Nanobody mutations against a Pontibacter YopX domain protein

The target was a YopX protein domain-containing protein from Pontibacter, possibly just one domain of it. The binding site spanned several strands and a neighboring loop.

Target sequence: MEKKKYICRWGDWDERALNTYDDREKEVTQDYFTDQNGYDEEDINAIDMLEVGEQYDVGSGNQIVERIK

Starting nanobody: QVQLQESGGGTVQPGGSLKLSCSAAPERNSYIFGMGWFRQAPGQEREFVAGIILGTGRTYYADSVKGRFTISRDNAMNAVYLQMNSVKAEDTAVYYCAAEITTVDDDEVKREFYWGQGTQVTVSS

Backbone model:
Amino acid sequence: MEKKKYICRWGDWDERALNTYDDREKEVTQDYFTDQNGYDEEDINAIDMLEVGEQYDVGSGNQIVERIK
Amino acid sequence: QVQLQESGGGTVQPGGSLKLSCSAAPERNSYIFGMGWFRQAPGQEREFVAGIILGTGRTYYADSVKGRFTISRDNAMNAVYLQMNSVKAEDTAVYYCAAEITTVDDDEVKREFYWGQGTQVTVSS
Repeated sequence: MEKKKYICRWGDWDERALNTYDDREKEVTQDYFTDQNGYDEEDINAIDMLEVGEQYDVGSGNQIVERIK
Repeated sequence: QVQLQESGGGTVQPGGSLKLSCSAAPERNSYIFGMGWFRQAPGQEREFVAGIILGTGRTYYADSVKGRFTISRDNAMNAVYLQMNSVKAEDTAVYYCAAEITTVDDDEVKREFYWGQGTQVTVSS
């Protein structure tokens, strides 16, 4: 069974462009997006609906989630 | 390697307007996450100007350009534009396009930044 894969990115885009911050991004599978990890139902549903290459803005966390697989 | 094509630079009078363009041609297994503009004036370090996340439309601006510059996107063309209004002498610089690209090859994921060669903007009275 293929699992969906995502990249979570935190912080402002300009900081990543000037520096590489490995601790400001994480590769995860779909099971990472849970209430216990700080995602509400609206966020979890939006992330589940992403197609490969699409992105979702988790505004309250200064975070953008991108689906990659 | 991904190449970025910048255009639109030139000479403009203070208070005038100019529009910069940048397009990217990523490989089929690559996704552009964000694109934006940096600039470098003589004797200064490269500084951020504006950026946009292509999939969400979220924008970022340096304080020095807020209200005067607008970044926009054309996802069909993998392109971004910087509309520069009310330009000032301190906006004189080489403007560099930058792109953050995610490449997926088999199960290997790479996240890299690519930079254009730059286009000169000169604000002169």

The target's strands offered hydrophobic I7, I64 and I68 among polar R9, E25, Q55 and E66, while its loop carried W13 and L18 near acidic D12 and D14. All structures here were modeled, and every binding outcome was a prediction drawn from them rather than a measurement.

Step 1 tried M35Y, T56R and V109F, which were flagged for a predicted loss of affinity. In the starting binder, M35 grazed target W13, T56 lay against target Q55, Y56 and D57, and V109 rested on target I7, E27 and I68. The variant could not be placed reliably on the target. All three replacements were bulkier, so crowding was a plausible cause. The starting design stayed.

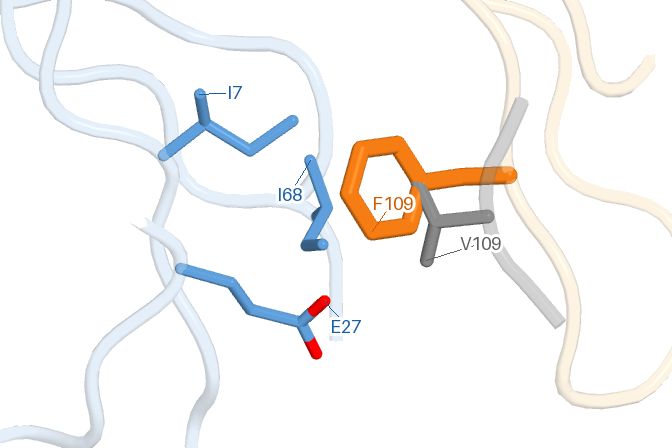
Binder V109F beside target I7, E27 and I68, with the old side chain gray, the new one orange and target residues blue. The close-ups each come from a single predicted structure, whose polar contacts are dashed; the text goes by what most predictions agree on, which may be fewer bonds.

Step 2 made Y31G, G55L and Y60N, and together they improved predicted affinity. In CDR2, G55 had offered target Q55 a backbone hydrogen bond, whereas leucine spread across target Q55, Y56, D57 and I64. Binder position 60 traded packing against target D12 and W13 for a hydrogen bond to D14, a natural partner for an amide. In CDR1, position 31 left target V52 and G53 and only brushed Q55 and E66. Surface buried by the leucine may have helped, though the effects were not separated. All three mutations were carried forward.

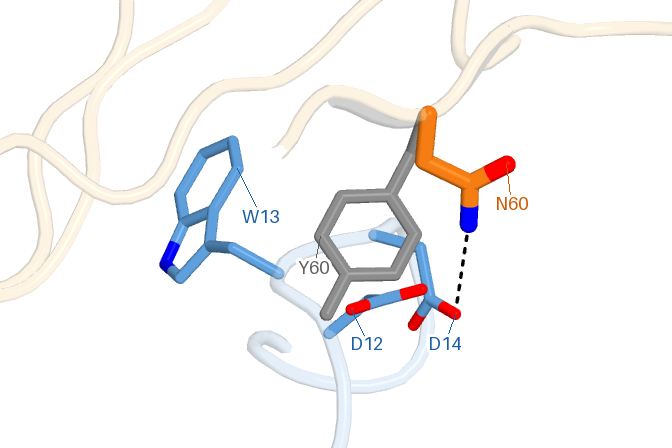
Binder Y60N near target D12, W13 and D14, with the old binder laid onto the new pose.

In step 3, once I52P and T102S were made, the modeled interaction was badly undermined, with no dependable binding geometry. I52 in CDR2 had lightly touched target W13, and T102 in CDR3 had hydrogen bonded to target R9. Proline removes a backbone NH and could have distorted CDR2, while serine keeps the hydroxyl but lacks a methyl that may have oriented it. Neither was kept.

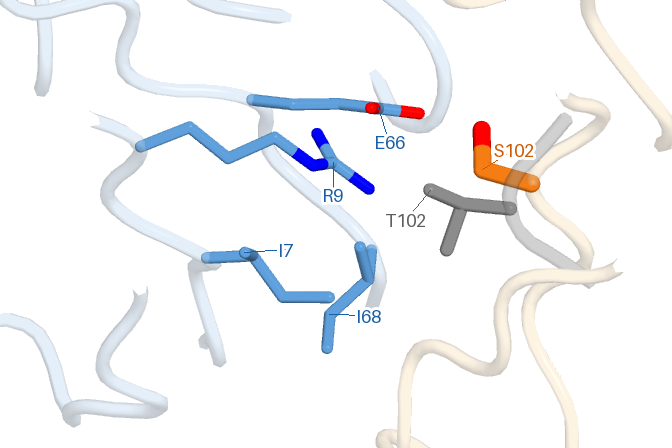
Binder T102S, overlaid on the earlier pose, with target I7, R9, E66 and I68.

After I32N and M35F in step 4, the binder was expected to bind far more loosely than the step 2 design, and its placement became uncertain. Within CDR1, I32 had made a backbone hydrogen bond to target Q55, and M35 had skimmed target W13. Asparagine can make the same backbone bond, so lost hydrophobic support for the loop, or a poorly fitting ring at 35, seemed likelier explanations. Both were dropped.

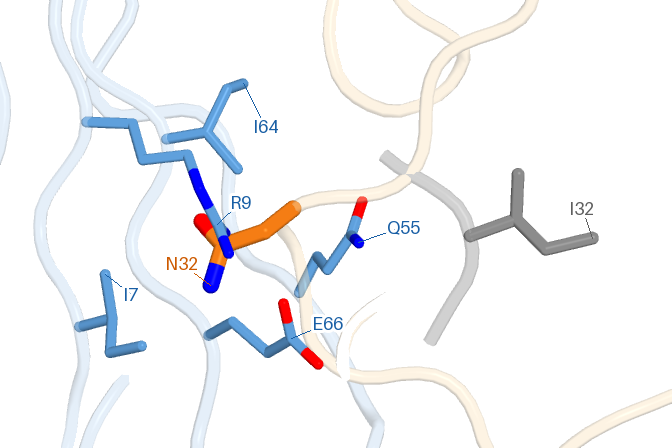
Binder I32N, overlaid on the earlier pose, among target I7, R9, Q55, I64 and E66.

Step 5 put R111L and F113G into CDR3, and the pair was flagged for a large predicted affinity gain. Binder R111 had formed a salt bridge with target E25 but also sat near the positive target R9. Leucine fitted against target I7, R9 and E25, presumably replacing that repulsion with nonpolar contact. Binder F113 had covered target W13, A17 and L18, while glycine only just reached L18.

Elsewhere, binder G34 gained a backbone hydrogen bond to target W13, and binder N29 and R58 met target V52 and D12, respectively. Binder F38 lost target E15 and L18, and R58 lost a hydrogen bond to target N62. Removing the ring may have let the interface resettle, but the credit belonged to the pair. This became the best design so far.

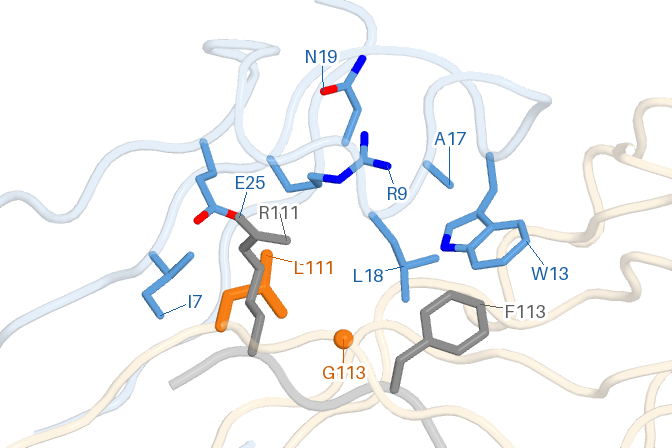
Binder R111L and F113G with target I7, R9, W13, A17, L18 and E25.

Step 6 tried M35L in CDR1 and A99I in CDR3, which sharply weakened predicted affinity. Both original residues had marginal contact with target W13, and A99 also with target L18. No trustworthy pose emerged. Light contact need not mean spare room, and branched side chains may have fitted poorly here. The step 5 design stood.

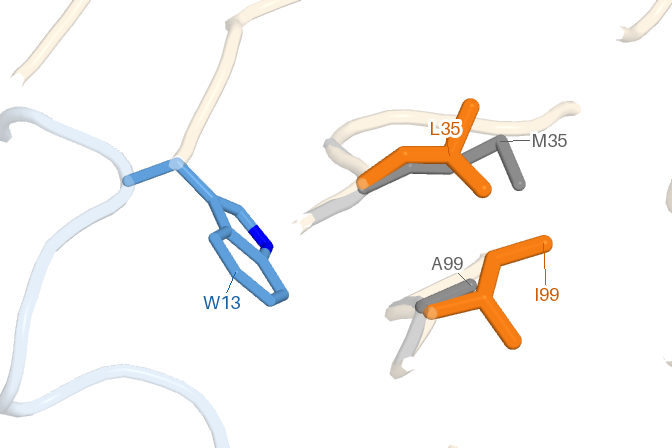
Binder A99I and M35L around target W13, overlaid on the earlier pose.

Once G34L, T56V and E100D were made in step 7, the computed interaction was severely undermined and the binder had no clear placement. Binder G34 and E100 had both hydrogen bonded to target W13, with E100 also forming a salt bridge to target R9, while binder T56 leaned on target D57. Aspartate may have been too short to serve both partners, or leucine may have crowded the tryptophan. The set was discarded.

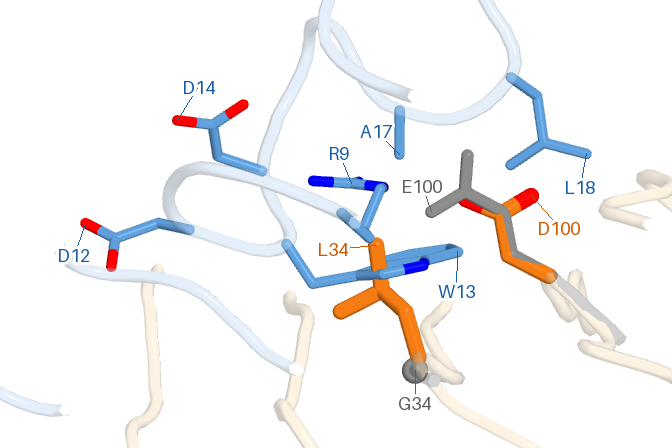
Binder E100D and G34L, overlaid on the earlier pose, near target R9, W13 and L18.

After G31S and N60Y in step 8, the binder was predicted to hold much more loosely, without a convincing pose. Binder G31 had been making a backbone hydrogen bond to target E66, and N60 had sat against target D12 and D14. Tyrosine at 60 had been accommodated in the starting design, so perhaps it no longer suited the adjusted interface, or serine restricted CDR1. Neither was retained.

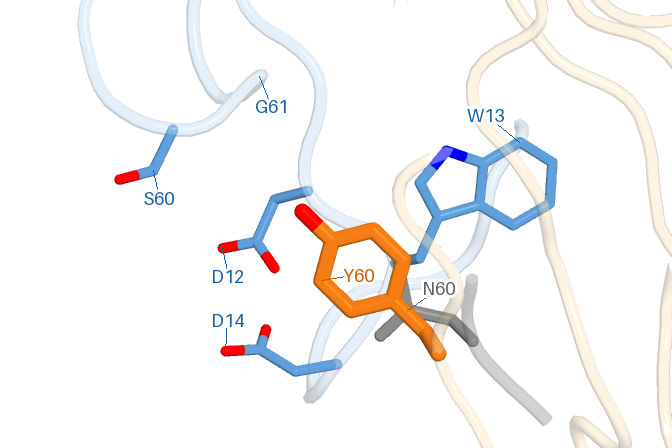
Binder N60Y with target D12, W13, D14, S60 and G61.

Step 9 introduced L54W in CDR2 and D105I in CDR3, flagged together for a predicted gain in affinity. Neither position touched the target consistently, before or after. Binder I53 picked up packing against target W13, which hinted at an indirect effect on loop shape, but the contacts did not really explain the result. Both mutations joined the best design so far.

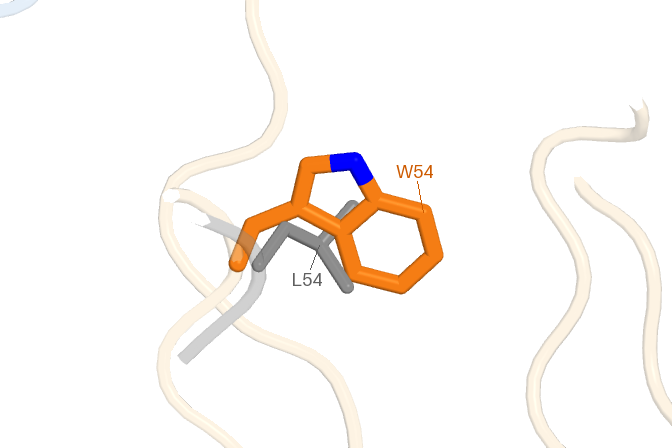
Binder L54W, with no target residue close enough to be drawn.

Step 10 combined G34E and R58K, which greatly weakened predicted affinity and left the pose unresolved. Binder G34 had supplied its backbone hydrogen bond to target W13, and R58 in CDR2 a salt bridge to target D12. Glutamate brought bulk and negative charge toward an acidic loop, a plausible mismatch. Lysine kept the positive charge but may have missed arginine's reach. The step 9 design stayed.

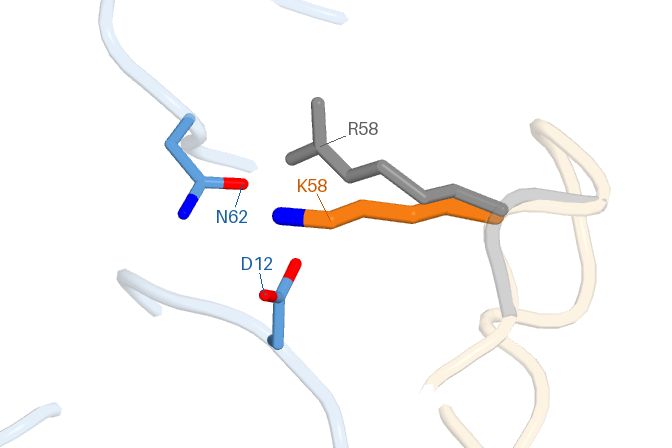
Binder R58K, overlaid on the earlier pose, beside target D12 and N62.

With G51T and E100Q made in step 11, the modeled interaction was heavily undermined, and no reliable complex was found. G51 in CDR2 had just touched target W13. Glutamine at binder position 100 would have eased the like-charge approach to target E25, but at the price of the salt bridge to target R9. That may have been a poor trade, or threonine may have lacked room. Both were left behind.

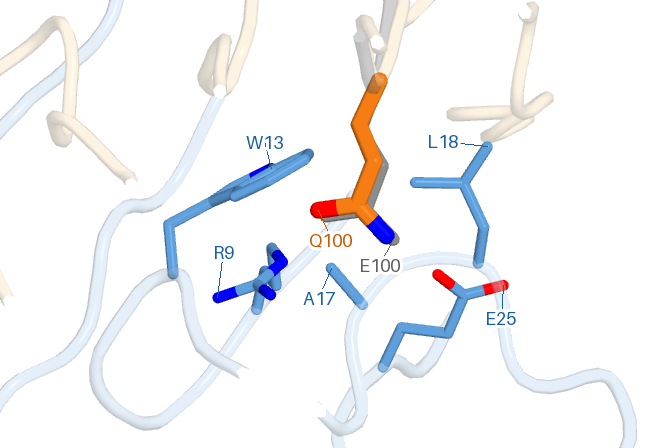
Binder E100Q, overlaid on the earlier pose, with target R9, W13, L18 and E25.

After G31Y, I105V and G113H in step 12, the binder was expected to bind much more loosely. Binder Y31 reached target G53 in place of glycine's faint contacts with Q55 and E66, and V105 stayed clear of the target. Binder H113 hydrogen bonded to the backbone of target A17 and L18 and, along with binder F38, pressed against L18. However, binder A98 lost target W13 and L18, and binder F33 lost target I7. The new contacts may have displaced more useful packing, and the variant was dropped.

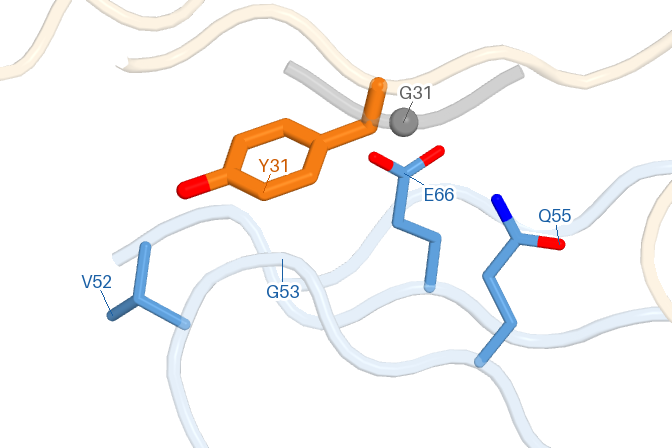
Binder G31Y near target V52, G53, Q55 and E66.

Step 13 paired G34Y with L111I and was flagged for a large predicted affinity loss, with no credible pose. A tyrosine ring at binder position 34 could have blocked the backbone's approach to target W13. Isoleucine branches closer to the backbone than leucine and might not have reproduced its fit against target I7, R9 and E25. The best design so far was unchanged.

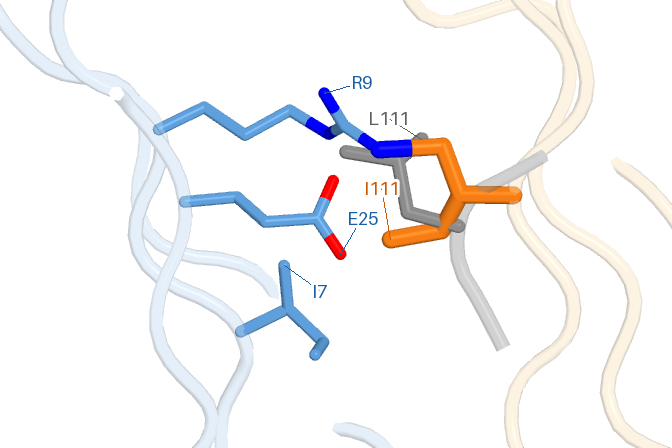
Binder L111I against target I7, R9 and E25.

Step 14 tried N60H and A98Y, which weakened computed affinity by a wide margin and left the binder's position in doubt. N60 had rested on target D12, while A98, at the base of CDR3, had tucked against target W13 and L18. A space suited to a methyl group probably could not take tyrosine, though histidine may also have contributed. Neither was carried forward.

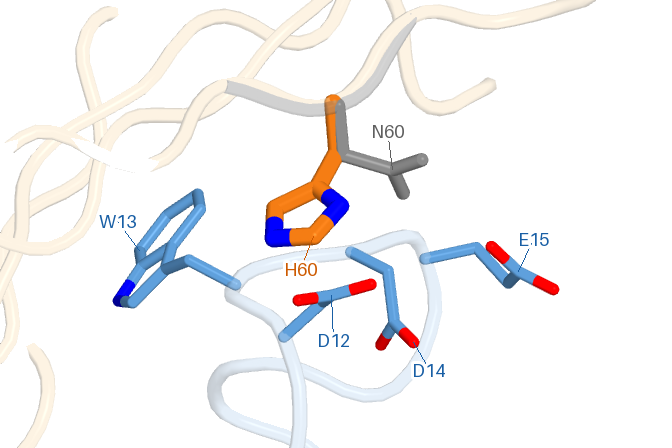
Binder N60H, overlaid on the earlier pose, beside target D12, W13, D14 and E15.

Once G31R and V109I were made in step 15, the predicted interaction was strongly undermined. Binder R31 lay against target G53 and hydrogen bonded to its backbone, where glycine had only skirted Q55 and E66. Binder I109 kept valine's contact with target I68 and added I7, and binder E100 gained target A17. These added contacts did not explain the loss, although giving up glycine's backbone freedom was one possibility. Both mutations were rejected.

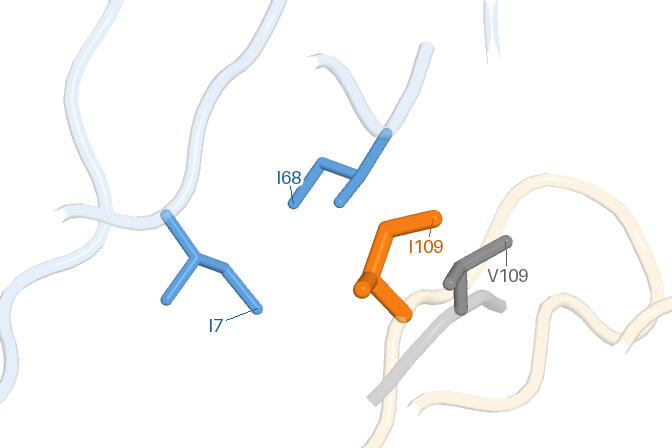
Binder V109I with target I7 and I68.

After F33Y and N60R in step 16, the binder was predicted to bind far more loosely. Binder R60 formed salt bridges with target D12 and D14, where asparagine had simply touched D12. The CDR1 ring at 33 kept target R9 and I64 and gained W13, but lost I7 and E66. Binder A98 again lost target W13 and L18, and binder L111 lost target E25. The salt bridges apparently did not make up for the disturbed packing, and the pair was not kept.

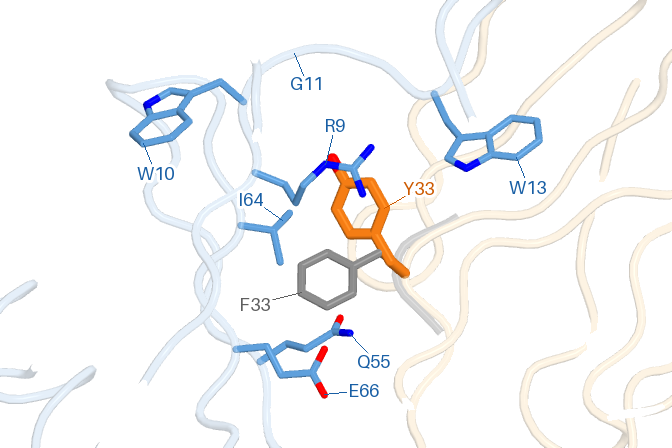
Binder F33Y among target R9, W13, Q55, I64 and E66.

The best design overall came from step 9. It carried Y31G, L54W, G55L, Y60N, D105I, R111L and F113G, had a confidently modeled interface, and was predicted to bind far better than the start.

Final sequence: QVQLQESGGGTVQPGGSLKLSCSAAPERNSGIFGMGWFRQAPGQEREFVAGIIWLTGRTNYADSVKGRFTISRDNAMNAVYLQMNSVKAEDTAVYYCAAEITTVIDDEVKLEGYWGQGTQVTVSS

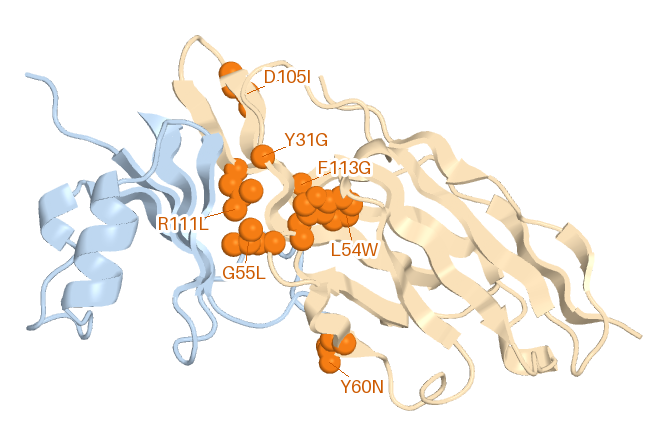
The whole final complex, with the target pale blue, the binder pale orange and side chains that differ from the start as orange spheres.

Every step changed several residues, so preferences at single positions remained inferences. The predictions favored a close fit around target W13, built from small binder residues at G34 and A98, aromatic framework residues F38 and F48, and hydrophobic I53, with binder W115 against target L18. Binder E100 had the length and charge to link target W13 and R9. Across the target's strands, they favored nonpolar side chains at binder F33, L55, V109 and L111, supported by hydrogen bonds from the binder's I32 backbone to target Q55 and from T102 to target E66. Near target D12, the favored binder residues were a positive R58 and a compact, polar N60.

The predictions also favored glycine at binder positions 31 and 113, and the W54 and I105 pair for unclear reasons. They went against designs that added bulk around target W13, shortened or neutralized binder E100, or kept a positive side chain beside target R9. Extra hydrogen bonds and salt bridges brought no predicted benefit when the packing around target W13, L18 and I7 suffered in the same design.